# Editing a minibinder against a DUF4031 domain-containing protein

The target was a DUF4031 domain-containing protein, with the sequence: MAVYVDDMKWPFKGMVMCHMLADTTEELHAMAALLGMERRWVQYPGTPKEHYDIPMQRRVLAVEAGAIEVNWRFVVGLIRSRRDDAT

The starting design was a 72-residue minibinder: NKEEEEKEEKFLKIFRKKNKDKIKELGAKLSKDDKDDFNWAMDYVRKNVSMSLAEKIAEGAEILDYFLKLAQ

The predicted pose of the binder on its target:
């Protein structure tokens, strides 16, 4: 299965952030742990929008570990697919 | 930062003015979930510090057209 990092770039506390999502919650948290993220930082847990906000330095590490770079069209498609699967 | 907030406000003002009819059409056609997805996509453009004002206006229009197609 796969983990994704998008191309959103917003400032936060001197960092530039993007989103990290995955096909499954298990894959998402496994990658987050690899990146040194704490589980409590997850956004929208248990919903189709479940993701982490990650800084660019962590994004580089995620891609090196196999995360796929995606755009907003892909992310919207993923969220909608996960919503449909839940019904 | 204040400069990025002002750029975001300027983008939204221009975008809404340029796309008034499409935004109205979208609001009439989208489900609650589709509106939520639209707002997610718009945040990408609104908040992206690497995009110029012109790029934001162009990408915002593409997002709008994407969701109008979904509503058909």
């Amino acid at each position: 299965m796969a983990v994704y990092v998008d191309d959103m770039k917003w400032p936060f506390k001197g960092m530039v952030m993007c989103h990290m999502l995955a096909d499954t919650t298990e894959e998402l948290h496994a990658m987050a742990a690899l990146l040194g993220m704490e589980r409590r930082w997850v956004q929208y847990p248990g919903t189709p929008k479940e993701h982490y906000d990650i800084p660019m330095q962590r994004r580089v590490l995620a891609v090196e570990a196999g995360a796929i770079e995606v755009n907003w069209r892909f992310v919207v498609g993923l969220i909608r697919s996960r919503r449909d699967d839940a019904t | 930062n204040k400069e990025e907030e002002e750029k975001e406000e300027k983008f939204l003002k221009i975008f809404r003015k340029k796309n008034k009819d499409k935004i109205k059409e979208l609001g009439a056609k989208l489900s609650k979930d589709d509106k939520d997805d639209f707002n997610w996509a718009m945040d990408y453009v609104r908040k992206n510090v690497s995009m110029s004002l012109a790029e934001k206006i162009a990408e915002g229009a593409e997002i709008l057209d994407y969701f109008l197609k979904l509503a058909q």

The site on the target had two main parts. A helical stretch presented the hydrophobic W72, V75, V76 and I79 alongside the positively charged R73, R80 and R83. Next to it, strands and loops supplied the run from D6 to P11, together with V16, H19, K49 and H51. The binder met this surface mainly through its second helix, the loop after it and its third helix.

All structures and effects on binding described here were computed by a predictive model, and none was measured. Each candidate was made from the best design so far, called the template, and compared with it.

1. Y44→M + L70→E. In the binder's second helix, Y44 rested against the target's M8 and W72, while L70 in the third helix only grazed the target's R80. When these edits were introduced, the predicted verdict for binding was impairment, and the starting design remained the template. M44 kept both partners and also reached the target's V75, and E70 formed a salt bridge with R80. The added contacts may not have made up for the loss of a broad aromatic ring, but this candidate could not show which edit was responsible.

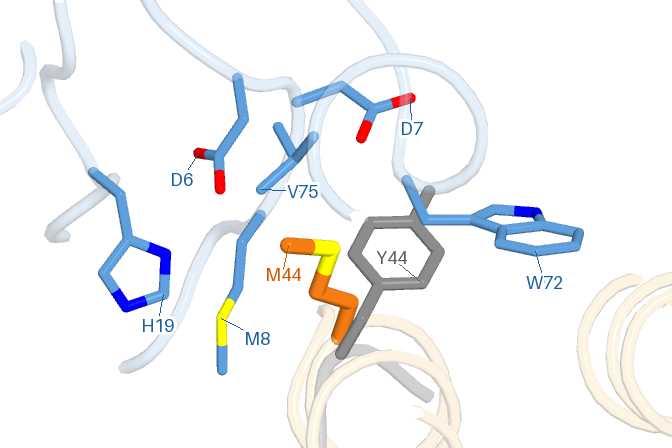
Y44→M near the target's M8, W72 and V75, with the old side chain in gray, the new one in orange and target residues in blue. These views use one predicted model apiece and draw its polar contacts as dashes; a bond that most other predictions lack is treated as absent in the text.

2. D37→W + W40→L. Both positions lay in the second helix, where D37 made salt bridges with the target's R80 and R83, and W40 nestled among its H19, K49, H51, V75 and I79. All told, this variant was predicted to bind far more weakly, and it was dropped. It could not be placed reliably on the target, so its contacts were unknown. Removing a charge partner for the arginines while shrinking a large aromatic side chain plausibly undermined the centre of the interface.

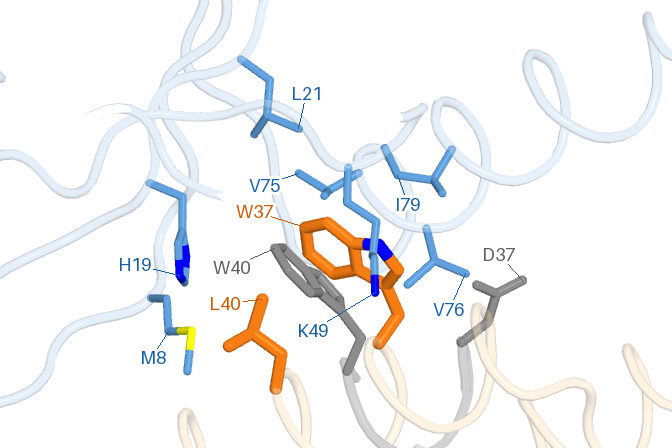
D37→W + W40→L, with the target's H19, K49, V75, V76 and I79.

3. V49→L. The binder's loop residue V49 shared a backbone hydrogen bond with the target's K9 and lay against K9 and P11. The predicted outcome for engagement of the target was a large loss, and valine stayed. No trustworthy bound arrangement emerged. Valine branches at its beta carbon and favors an extended backbone, whereas leucine branches farther out, so it may have suited this backbone pairing poorly.

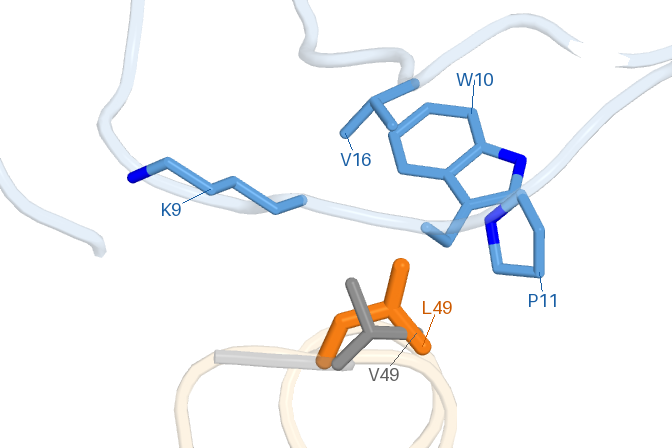
V49→L beside the target's K9, W10, P11 and V16.

4. E59→I. In the third helix, E59 accepted a hydrogen bond from the target's W72. With isoleucine in its place, the computed verdict for binding was essentially no change, and the template was kept. I59 made only glancing contact with W72. The hydrogen bond therefore seemed to add little, as often happens where water can satisfy the same polar groups.

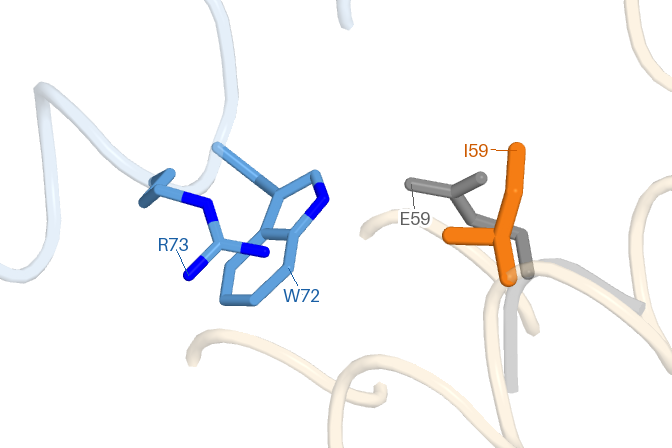
E59→I with the target's W72 and R73.

5. D43→Q. In the second helix, D43 scarcely reached the target's M8. Overall, the variant was expected to bind more strongly, and it became the template. Q43 settled against M8, and elsewhere the binder's E4 met the target's P11 and its V49 met the target's V16. Glutamine is longer than aspartate and uncharged, which probably made it a better neighbor for a hydrophobic methionine. The more distant gains suggested a small shift in how the binder sat.

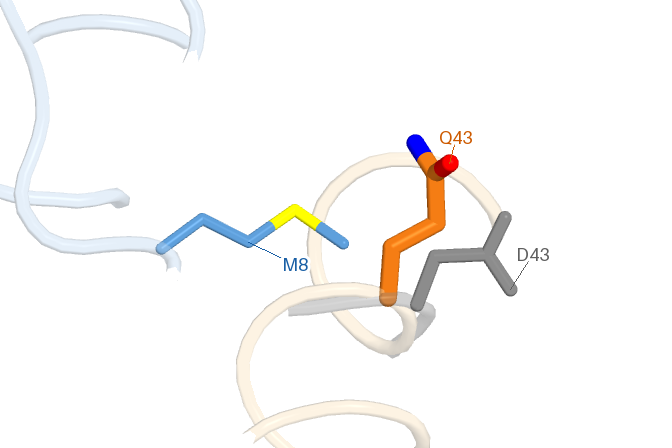
D43→Q next to the target's M8.

6. K47→V + N48→E. At the end of the second helix, K47 leaned on the target's M8, and the loop residue N48 lightly brushed the target's D7, M8 and K9. The modelled result for engagement was a loss, so neither edit was kept. V47 touched the target's W10 instead of M8, E48 lay against K9 and hydrogen-bonded to its backbone, and the binder's V49 parted from the target's V16. Valine may have been too short to cover M8 as lysine's long hydrocarbon stem did, although the effects of the two edits could not be separated.

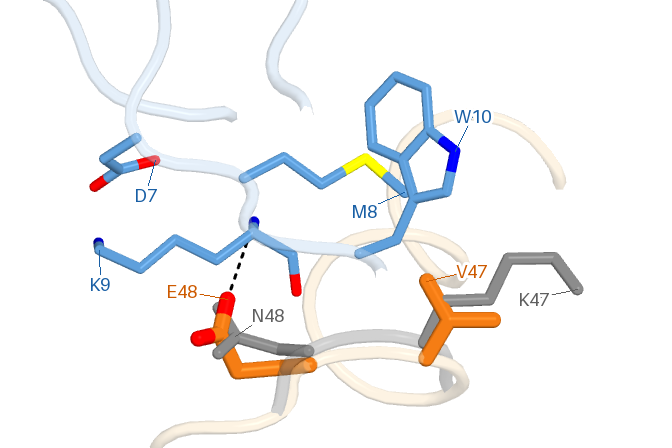
K47→V + N48→E alongside the target's D7, M8, K9 and W10.

7. E4→Y + N48→D. In the first helix, E4 contacted the target's P11, while N48 still skimmed the target's D7, M8 and K9. Once both edits were made, the predicted verdict for binding was improvement, and they joined Q43 in a new template. Y4 rested on P11, D48 only grazed K9, and the binder's K47 gained contact with the target's W10. Aromatic rings often stack well against proline, which offered a plausible explanation, but this comparison alone could not credit either edit.

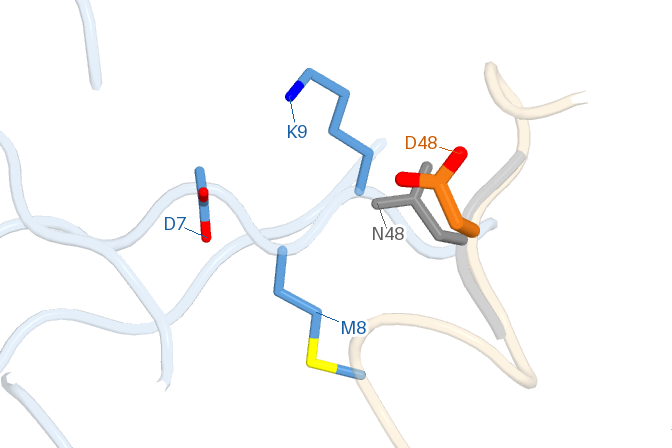
N48→D near the target's D7, M8 and K9.

8. D33→W. In the second helix, D33 lay against the target's R83 and formed a salt bridge with it. On balance, the variant was computed to bind more weakly, and aspartate was retained. W33 still contacted R83, but the salt bridge was gone. Although tryptophan can stack on arginine, an opposite charge appeared to be worth more here.

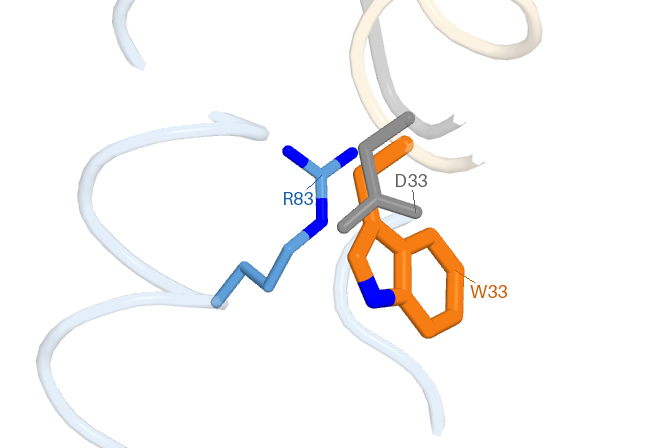
D33→W beside the target's R83.

9. Y66→L. From the third helix, Y66 covered the target's W72 and R73. The predicted effect on engagement was a loss, leaving the template unchanged. L66 held on to W72 but no longer reached R73, and the hydrogen bond from the binder's E59 to W72 disappeared. Since candidate 4 had given up that bond at little cost, the likelier cause was the loss of a ring broad enough to span both target side chains.

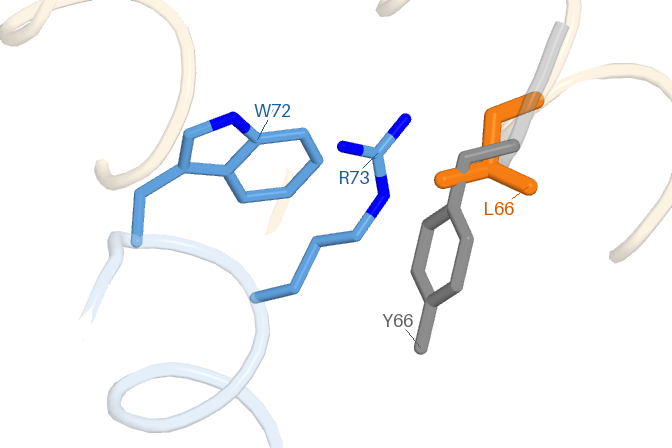
Y66→L with the target's W72 and R73.

10. D48→N. This edit restored the original loop residue in place of D48, which had only faint contact with the target's K9. With asparagine back, the modelled verdict for binding was about the same, and the template kept D48. N48 hydrogen-bonded to the backbone of the target's D7 without evident benefit. Because Y4 was still present, the result pointed to E4→Y as the main source of the gain in candidate 7.

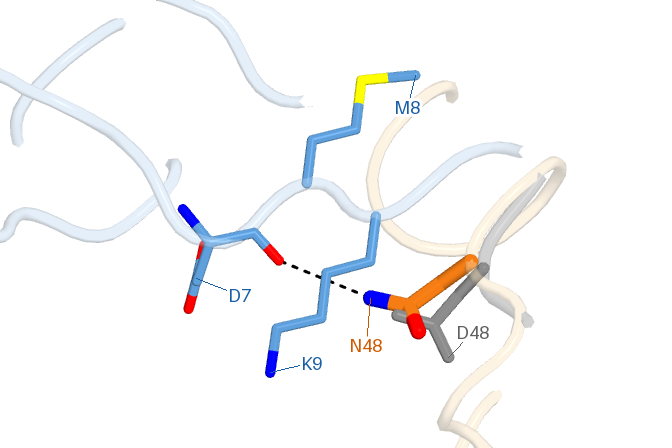
D48→N near the target's D7, M8 and K9.

11. V49→I. In the template's loop, V49 paired its backbone with the target's K9 and sat against K9, P11 and V16. All told, this variant was predicted to bind much as the template did, and it was not carried forward. I49 preserved all of those contacts. Isoleucine is the same size as the leucine of candidate 3 but shares valine's beta branch, supporting the idea that shape mattered more than size at this position.

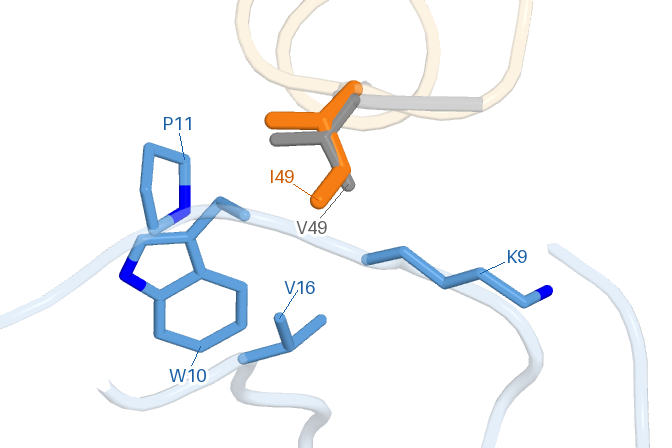
V49→I among the target's K9, W10, P11 and V16.

12. Y44→M. In the current template, Y44 contacted the target's D6, M8 and W72 and also hydrogen-bonded to D6. The computed outcome for engagement was a loss, and tyrosine stayed. M44 kept the same neighbors without the hydrogen bond. Elsewhere, the binder's D48, E59 and F67 gained contacts with the target's K9, W72 and V76, respectively, while its Q43, K47 and V49 lost theirs with M8, W10 and V16. Tyrosine's rigid ring and hydroxyl probably helped seat this part of the binder, and the same edit may have contributed to the result of candidate 1.

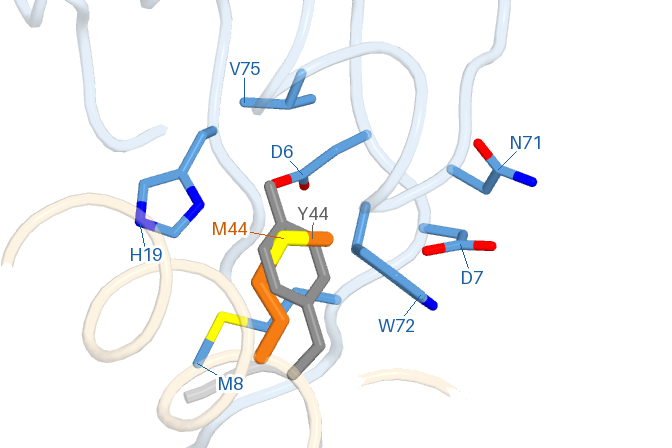
Y44→M with the target's D6, M8, H19, W72 and V75.

13. W40→F. From the middle of the second helix, W40 spanned the target's H19, K49, H51, V75 and I79. When phenylalanine was introduced, the predicted verdict for binding was impairment, and the edit was set aside. F40 retained H19, V75 and I79 but fell short of K49 and H51. The binder's D36 also lost its salt bridge to the target's K49, and its D37 no longer pressed against the target's R80. The smaller ring apparently could not fill the space that tryptophan occupied.

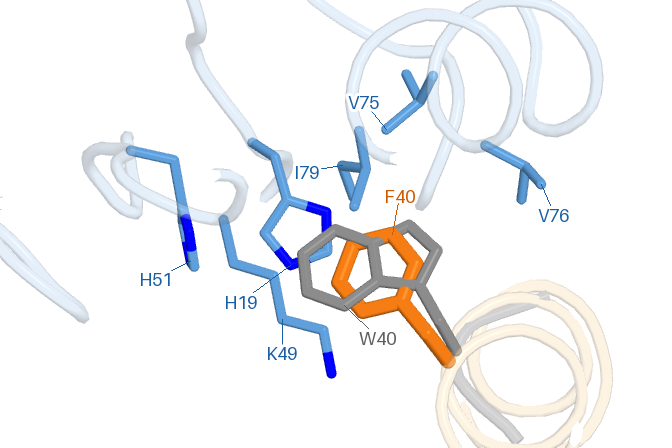
W40→F amid the target's H19, K49, H51, V75 and I79.

14. Y44→N + I63→L. Y44 hydrogen-bonded to the target's D6 and lay against D6, M8 and W72, and I63 in the third helix also touched W72. Taken together, the edits gave a variant expected to bind far more weakly, and both were discarded. N44 contacted the target's M8 and H19 but neither D6 nor W72, whereas L63 stayed on W72. The binder's D48 gained contacts with the target's M8 and K9, but its D37 let go of the target's R80, and its W40 of H51. A short polar residue at 44 may have let the helix shift, though a contribution from L63 could not be excluded.

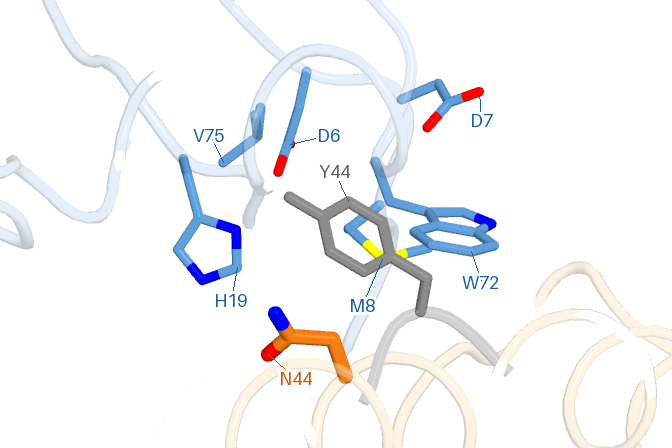
Y44→N near the target's D6, M8, H19 and W72.

15. D36→P + Y44→P. In the second helix, D36 formed a salt bridge with the target's K49, and Y44 engaged the target's D6, M8 and W72. The predicted consequence for engagement was a large loss, and the template stood. P36 hardly reached K49, and P44 touched M8 and the target's W10. The binder's D33 and D37 lost their salt bridges to the target's R83 and R80, respectively, while its D34, D37 and E62 found new ones with R83, K49 and R73. Proline lacks the backbone hydrogen that a helix relies on, so the edits probably distorted the helix as well as removing useful side chains.

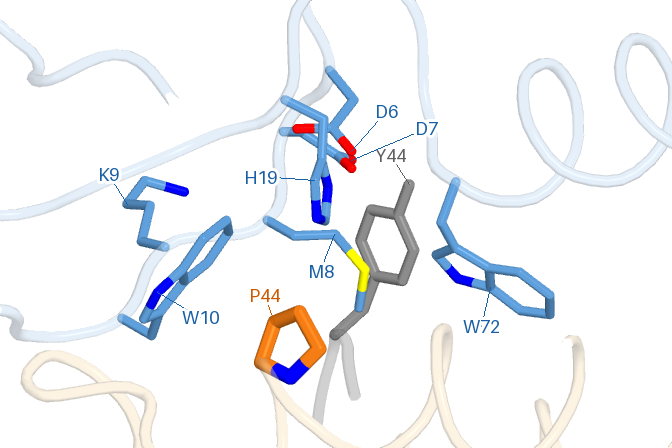
Y44→P with the target's D6, M8, W10 and W72.

16. D37→N. In the second helix, D37 lay against the target's V76 and R80 and made salt bridges with R80 and R83. In sum, the variant was modelled as binding more weakly, and aspartate was kept. N37 held only a hydrogen bond to R83. The binder's D36, E62 and F67 gained contacts with the target's R83, R73 and V76, respectively, while its Y66 slipped off R73. Because asparagine is close to aspartate in size and shape, the missing charge was the likely cause.

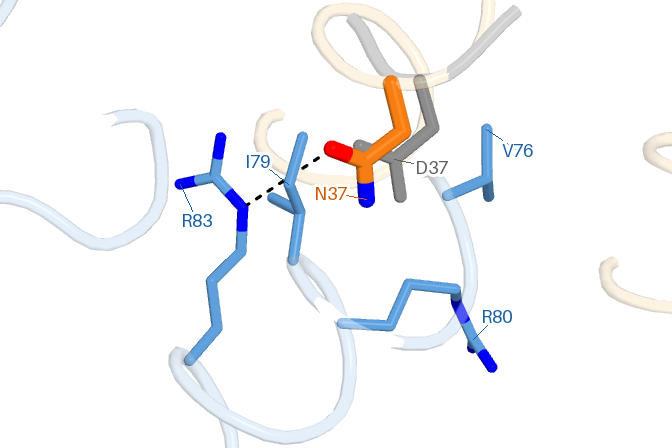
D37→N beside the target's V76, I79, R80 and R83.

The best design overall was candidate 7, which carried E4→Y + D43→Q + N48→D. It was predicted to bind far better than the starting design, and its interface was modelled with confidence.

Its sequence was: NKEYEEKEEKFLKIFRKKNKDKIKELGAKLSKDDKDDFNWAMQYVRKDVSMSLAEKIAEGAEILDYFLKLAQ

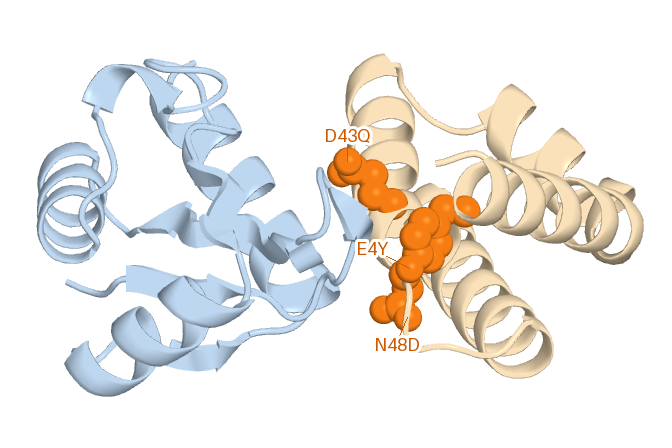
The whole final complex, with the target in pale blue, the binder in pale orange and the side chains that differ from the start as orange spheres.

For this target, the predictions favored a second helix that combined large aromatic side chains with negative charge. Tryptophan at binder position 40 spanned the surface from the target's H19 and H51 to V75 and I79, and tyrosine at 44 linked the target's D6, M8 and W72. Aspartates at 33 and 37 paired with the target's R83 and, in the case of 37, R80. The binder's D34 and D36 added salt bridges, though neither was edited alone.

Around that core, the predictions favored glutamine at binder position 43 against the target's M8, a beta-branched valine or isoleucine at 49 beside the target's K9, tyrosine at 66 across the target's W72 and R73, and probably tyrosine at 4 on the target's P11. Position 48 accepted aspartate or asparagine, and 59 accepted glutamate or isoleucine. The predictions argued against shrinking the aromatics at 40, 44 and 66, removing the charge at 33 or 37, placing leucine at 49, and putting prolines in the second helix.